A methionine on a target helix lies at the centre of this site, with side chains from two binder helices gathered around it. The target is a glutaredoxin family protein from Eubacteriales, possibly just one domain of it, and the binder is a 79-residue minibinder. All structures and binding effects described here are computed, and none is measured.

Target sequence: MKDITVYTSTTCSFCHMVKDYLDSKGLKYTEKNIAEDKEARMEMMKMGFTGVPVVIIGDEKILGYDKAKIDAALED

Starting binder: PKYSDDALFEVLAEAREEIIANPMKEMSIAKVRRIARRLMRRAGMSRRDVDRVLSKVDPNLPAQEFLQAMTREVMEINQ

Backbone model:
Amino acid sequence: MKDITVYTSTTCSFCHMVKDYLDSKGLKYTEKNIAEDKEARMEMMKMGFTGVPVVIIGDEKILGYDKAKIDAALED
Amino acid sequence: PKYSDDALFEVLAEAREEIIANPMKEMSIAKVRRIARRLMRRAGMSRRDVDRVLSKVDPNLPAQEFLQAMTREVMEINQ
């Protein structure tokens, strides 16, 4: 079972789409809201990202609502 | 930290937004670098640190990969 983390912000429509997609697949994930959590924001920036959503699946880091990349990361 | 995390986030997020605003166009490497330099300086980064960041990022990267690499290098300097 792969660990999933989603970086979000408070007013992020694509973040809702990512969460809805993961929910539809019955997957659990940790949500980190960068508007409320500066440490999460710094974590995201250290990975090279300055926008949400960012989806971490195992070692894969996916920027944006990219179903194809999400599906690929879930398969290995 | 050498520079404010808030100031760096605002500027790097603005750089991303400005470059992504032209998704149908191949933005030239020179234009991407000019935008990045301007914004890093606006955030208060010294000319030397801006030059260090830009010297460590492959000038042939596509714009999105350039921004990601640049952001990582900025955060490296700010540790």

That methionine is the target's M45. From the binder's helix 1, F9 nestles among the target's I34, R41, M45 and T50, D6 forms salt bridges with K38 and R41, and D5 leans on M42. From helix 4, Q68 lies against the target's G48 and F49, T71 against M45 and G48, R72 against M47, and M75 against M45 and K46. Each mutant is made from, and compared with, the best design so far.

What does L12W do in the binder's helix 1?

Prediction: It is expected to reduce affinity sharply. L12 only grazes the target's M45 and T50, and with tryptophan there the model finds no reliable binding arrangement. Light contact need not mean spare room, and the large indole ring may crowd the target or the binder's own helices.

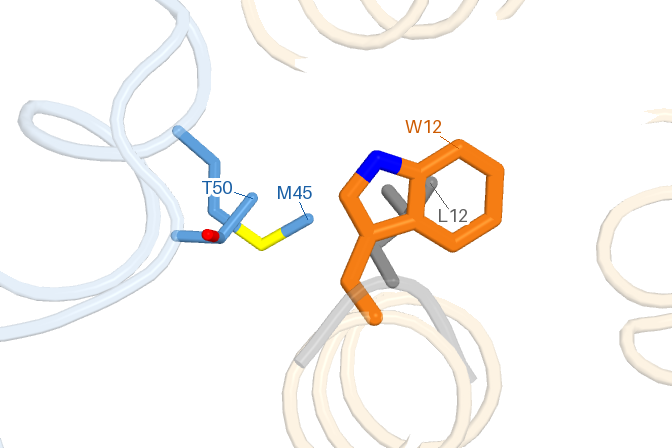
L12W near the target's M45 and T50, with the old side chain gray, the new one orange and target residues blue. In every panel, a dashed line is a polar contact in that particular model; the text counts only contacts that most of the models share.

How does F9A/A13Y/Q68H/T71L fare?

Prediction: This mutant is far less likely to bind, by the model, and has no dependable placement. Alanine removes the F9 ring from its place among the target's I34, R41, M45 and T50, while tyrosine adds bulk where A13 just reaches T50. Q68H and T71L reshape the surface facing G48. Any of these could be responsible.

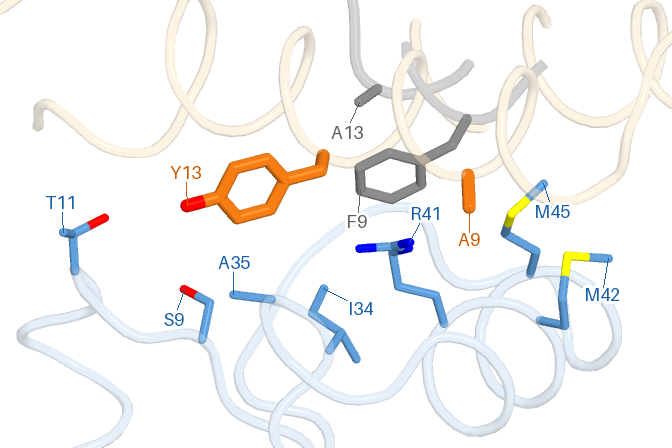
F9A and A13Y, with target residues including I34, R41, M42 and M45.

What follows from L8E/L12I/R16L/L67Y?

Prediction: A large drop in affinity is expected. All four original residues touch the target lightly: L8 at M45, L12 at M45 and T50, R16 at T50, G51 and L63, and L67 at G48. The mutant cannot be docked with confidence. Putting a charge beside a methionine or replacing three leucines may disturb the hydrophobic packing, but the effects cannot be separated.

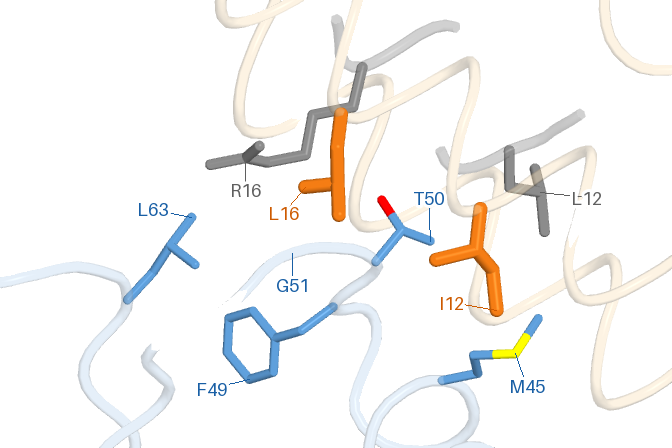
R16L and L12I laid onto the earlier design's pose, near the target's M45, F49, T50, G51 and L63.

What about L8F alone?

Prediction: By the model, binding becomes much less likely. The binder's L8 skims the target's M45, and with phenylalanine the complex is too uncertain to read contacts from. The position stays hydrophobic, so leucine's particular shape probably matters.

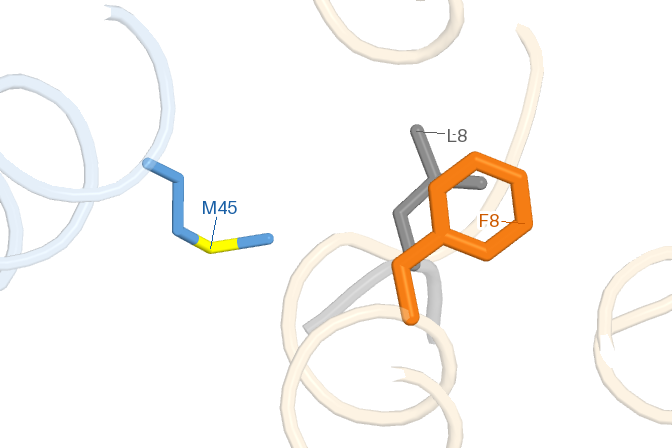
L8F beside the target's M45.

What happens with Q68L/M75F in helix 4?

Prediction: The pair is expected to reduce affinity greatly, and no trustworthy arrangement emerges. Leucine removes the polar amide that Q68 holds against the target's G48 and F49. Phenylalanine puts a rigid ring where the flexible M75 fits against M45 and K46. Either change might spoil the fit.

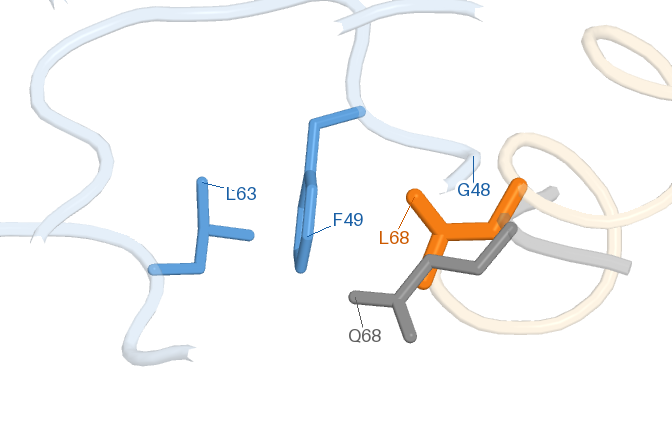
Q68L with the target's G48, F49 and L63.

What is the effect of Q79L, at the binder's last residue?

Prediction: The mutant is less likely to bind, by the model. Glutamine and leucine both brush the target's K46, but across the interface the binder's F9 loses touch with I34. A polar residue may suit this spot beside a lysine better, though the local contacts do not explain the distant loss.

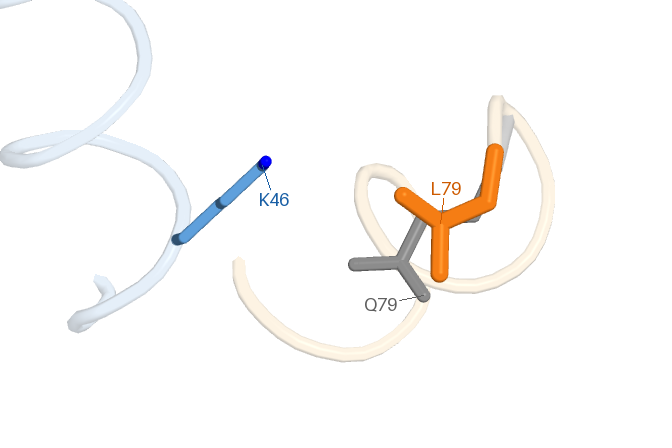
Q79L next to the target's K46.

What comes of E10N/E14Q in helix 1?

Prediction: Expected affinity stays about the same. Neither position holds a lasting contact with the target before or after, which may be why losing two negative charges matters so little. The starting binder remains the best design so far.

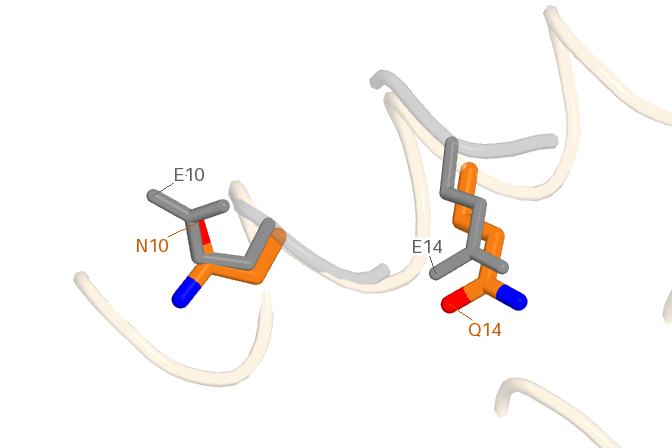
E10N and E14Q, with no target residue near enough to draw.

How does Q64E play out in helix 4?

Prediction: It is expected to enhance affinity, and it is carried forward. Glutamate, like glutamine, only grazes the target's L63. The new contact is farther along the helix, where the binder's R72 now donates a hydrogen bond to the backbone of the target's M47. The added charge may subtly shift how helix 4 sits, though that link is an inference.

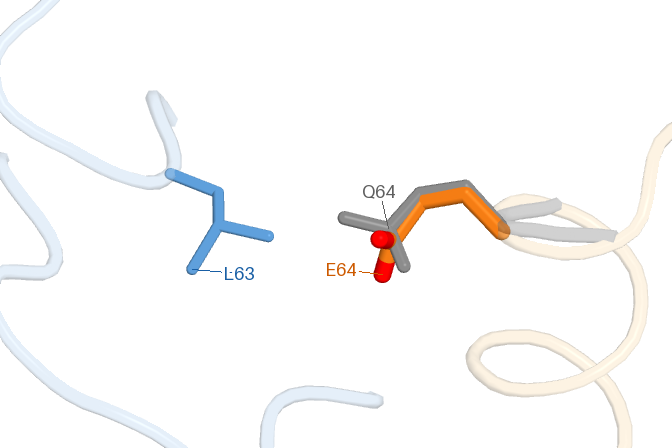
Q64E beside the target's L63.

What does P1S/D5E bring?

Prediction: By the model, this mutant is more likely to bind, and it becomes the best design so far. Position 1 has no persistent target contact as proline or serine, and E5 rests on the target's M42 as D5 did. Glutamate keeps the negative charge while offering a longer side chain and favoring helix more, which may help. Neither change can take the credit alone.

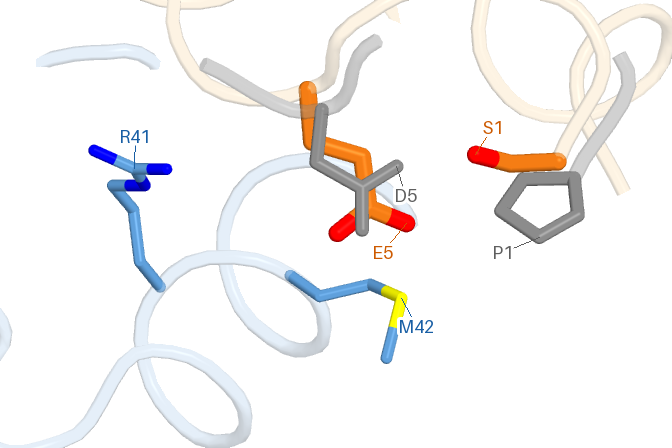
D5E and P1S, with the target's R41 and M42.

Where does L8I/R16P/E64L/R72K lead?

Prediction: Affinity is expected to fall steeply, with no convincing docked structure. Lysine keeps the charge of R72 but lacks the guanidinium group of the residue that hydrogen-bonds to the target's M47. Proline at 16, near T50 and L63, could break helix 1. Isoleucine alters the shape beside M45, and E64L removes the glutamate gained earlier, so there are several possible causes.

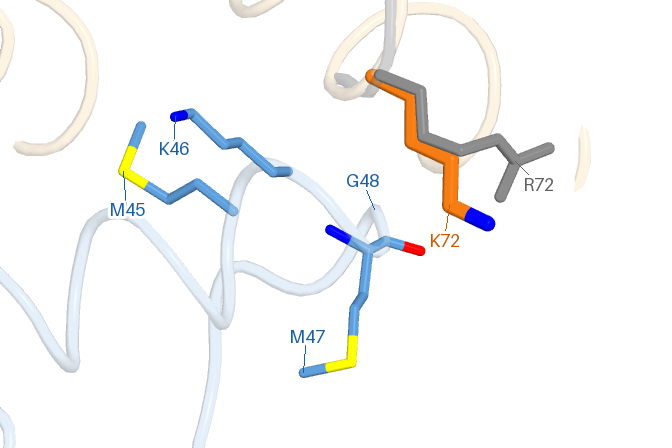
R72K laid onto the earlier design's pose, with the target's M45, K46, M47 and G48.

And what of A7K/E17R/N22G/V32M?

Prediction: Together they are expected to enhance affinity, and all four are kept in the new best design so far. Positions 7 and 17 lie in the binder's helix 1, 22 in a loop and 32 in helix 2. None is in regular contact with the target before or after, so contacts do not explain the gain. An effect on the binder's own fold is possible.

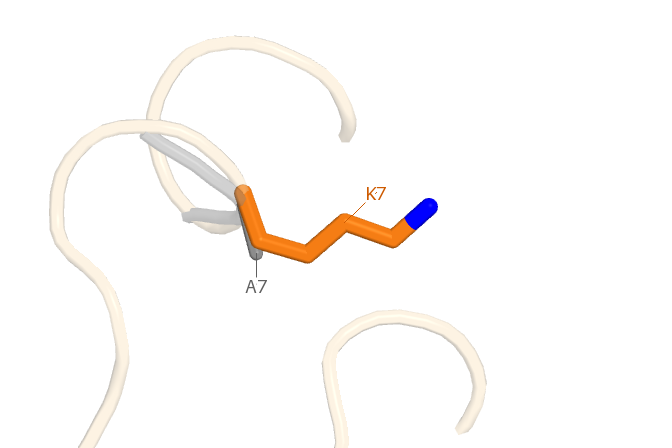
A7K, with no target residue close enough to show.

How does the binder respond to D6N/F9W/R72N/M75S?

Prediction: It is much less likely to bind, by the model, which cannot settle on a placement. Asparagine removes the charge that D6 pairs with the target's K38 and R41, and tryptophan enlarges the ring beside M45. In helix 4, short polar residues replace the long side chains that reach M45, K46 and M47. Each is a plausible cost.

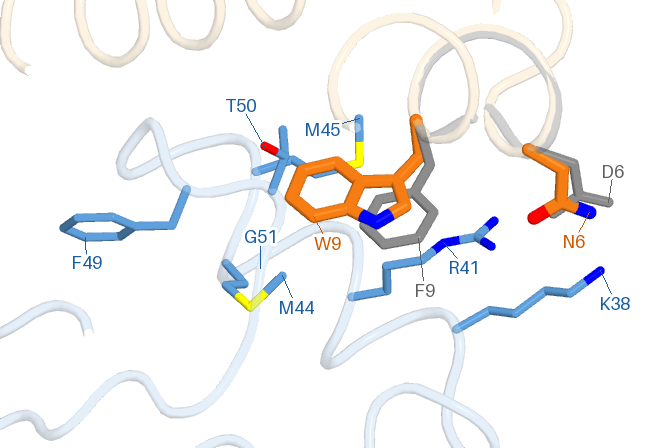
F9W and D6N laid onto the earlier design's pose, near target residues including K38, R41, M45 and T50.

What results from F9E/A13G/Q68E/M75N?

Prediction: A severe loss of affinity is expected, and the complex is again uncertain. F9 and M75, both hydrophobic partners of the target's M45, become charged or polar. Glycine may loosen helix 1 near T50, and Q68E places a charge against G48 and F49. Lost hydrophobic cover is a reasonable explanation, but it is not tested separately.

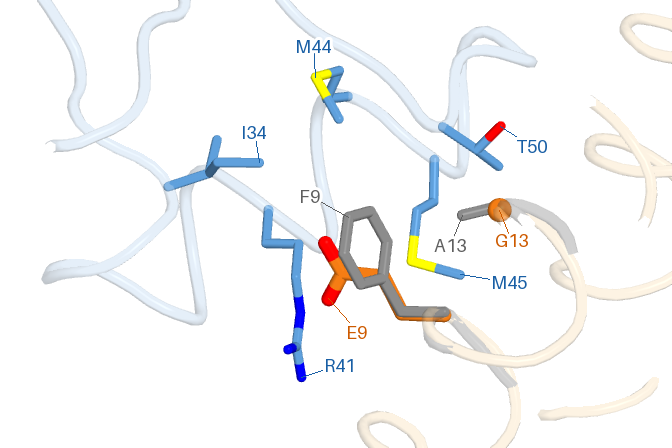
F9E and A13G laid onto the earlier design's pose, with the target's I34, R41, M44, M45 and T50.

What does the model make of E5R/A13H/R72Y/Q79Y?

Prediction: It finds binding far less likely and gives no firm arrangement. E5R reverses the charge at the target's M42, next to the positive R41, and tyrosine displaces the arginine bonded to M47. Rings also arrive at 13 and 79, which had only slight contact with T50 and K46, respectively. Repulsion, crowding or the removal of R72 could each contribute.

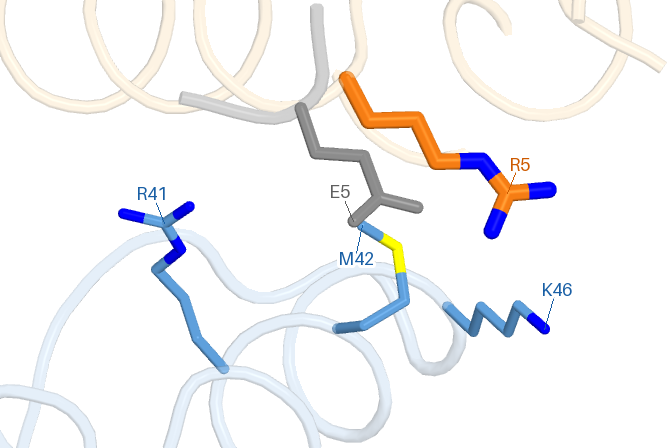
E5R with the target's R41, M42 and K46.

What difference does R16D/T71V make?

Prediction: It is expected to reduce affinity considerably. The binder's V71 meets the target's M45, G48 and T50 just as T71 does by this stage, but has no hydroxyl. D16 still skims T50 but no longer reaches L63. The contacts change too little to explain so large a drop, although the lost hydroxyl or the reversed charge could matter.

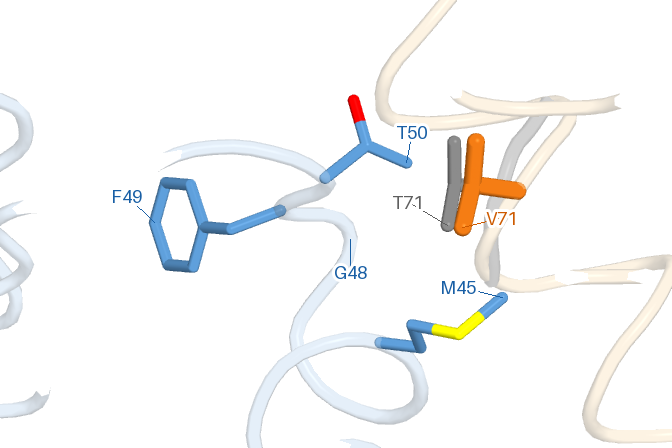
T71V with the target's M45, G48, F49 and T50.

How does D6E/R72M turn out?

Prediction: By the model, the mutant is far less likely to bind. E6 retains the salt bridges to the target's K38 and R41. M72 still lies against M47, but its side chain cannot donate a hydrogen bond, and the binder's Q68 bonds to that backbone instead. The substitute bond may be a poor replacement, or the longer acid at 6 may fit less well.

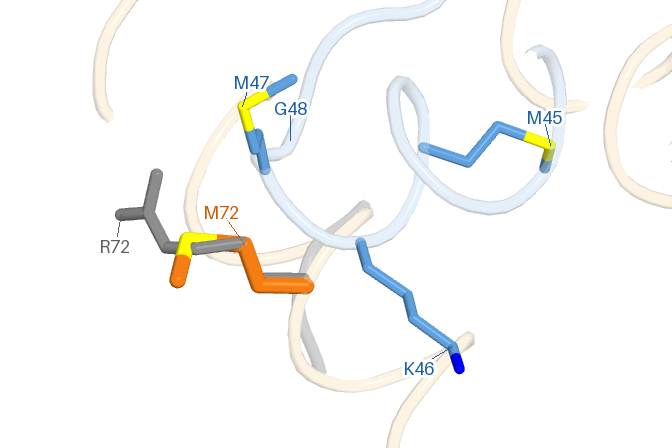
R72M with the target's M45, K46, M47 and G48.

The best design overall carries P1S/D5E/A7K/E17R/N22G/V32M/Q64E. It is far more likely to bind than the starting binder, by the model, and its predicted interface is confident.

Final binder: SKYSEDKLFEVLAEARREIIAGPMKEMSIAKMRRIARRLMRRAGMSRRDVDRVLSKVDPNLPAEEFLQAMTREVMEINQ

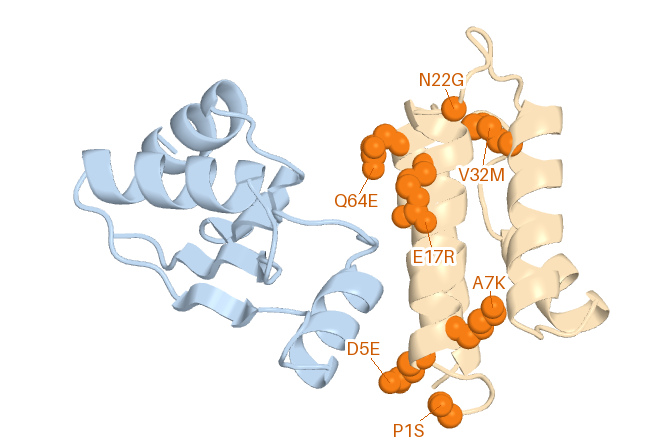
The whole final complex, with the target pale blue, the binder pale orange and side chains that differ from the start as orange spheres.

What does this target want from a binder?

The predictions favor a close hydrophobic fit around the target's M45, with phenylalanine at binder position 9 and flexible methionine at 75. They favor aspartate at 6 for the target's K38 and R41, and glutamate at 5 against M42. Along the target's M47 to T50, they favor glutamine at 68, threonine at 71 and an arginine at 72 that can hydrogen-bond to the M47 backbone. Most of these preferences rest on contacts and combined changes, so their individual weights are uncertain.

Single changes give clearer advice: use glutamate at 64, avoid replacing the leucines at 8 and 12 with aromatic rings, and prefer glutamine to leucine at 79. The predicted gains all come from changes at the edge of the interface or away from it, with the central side chains left intact.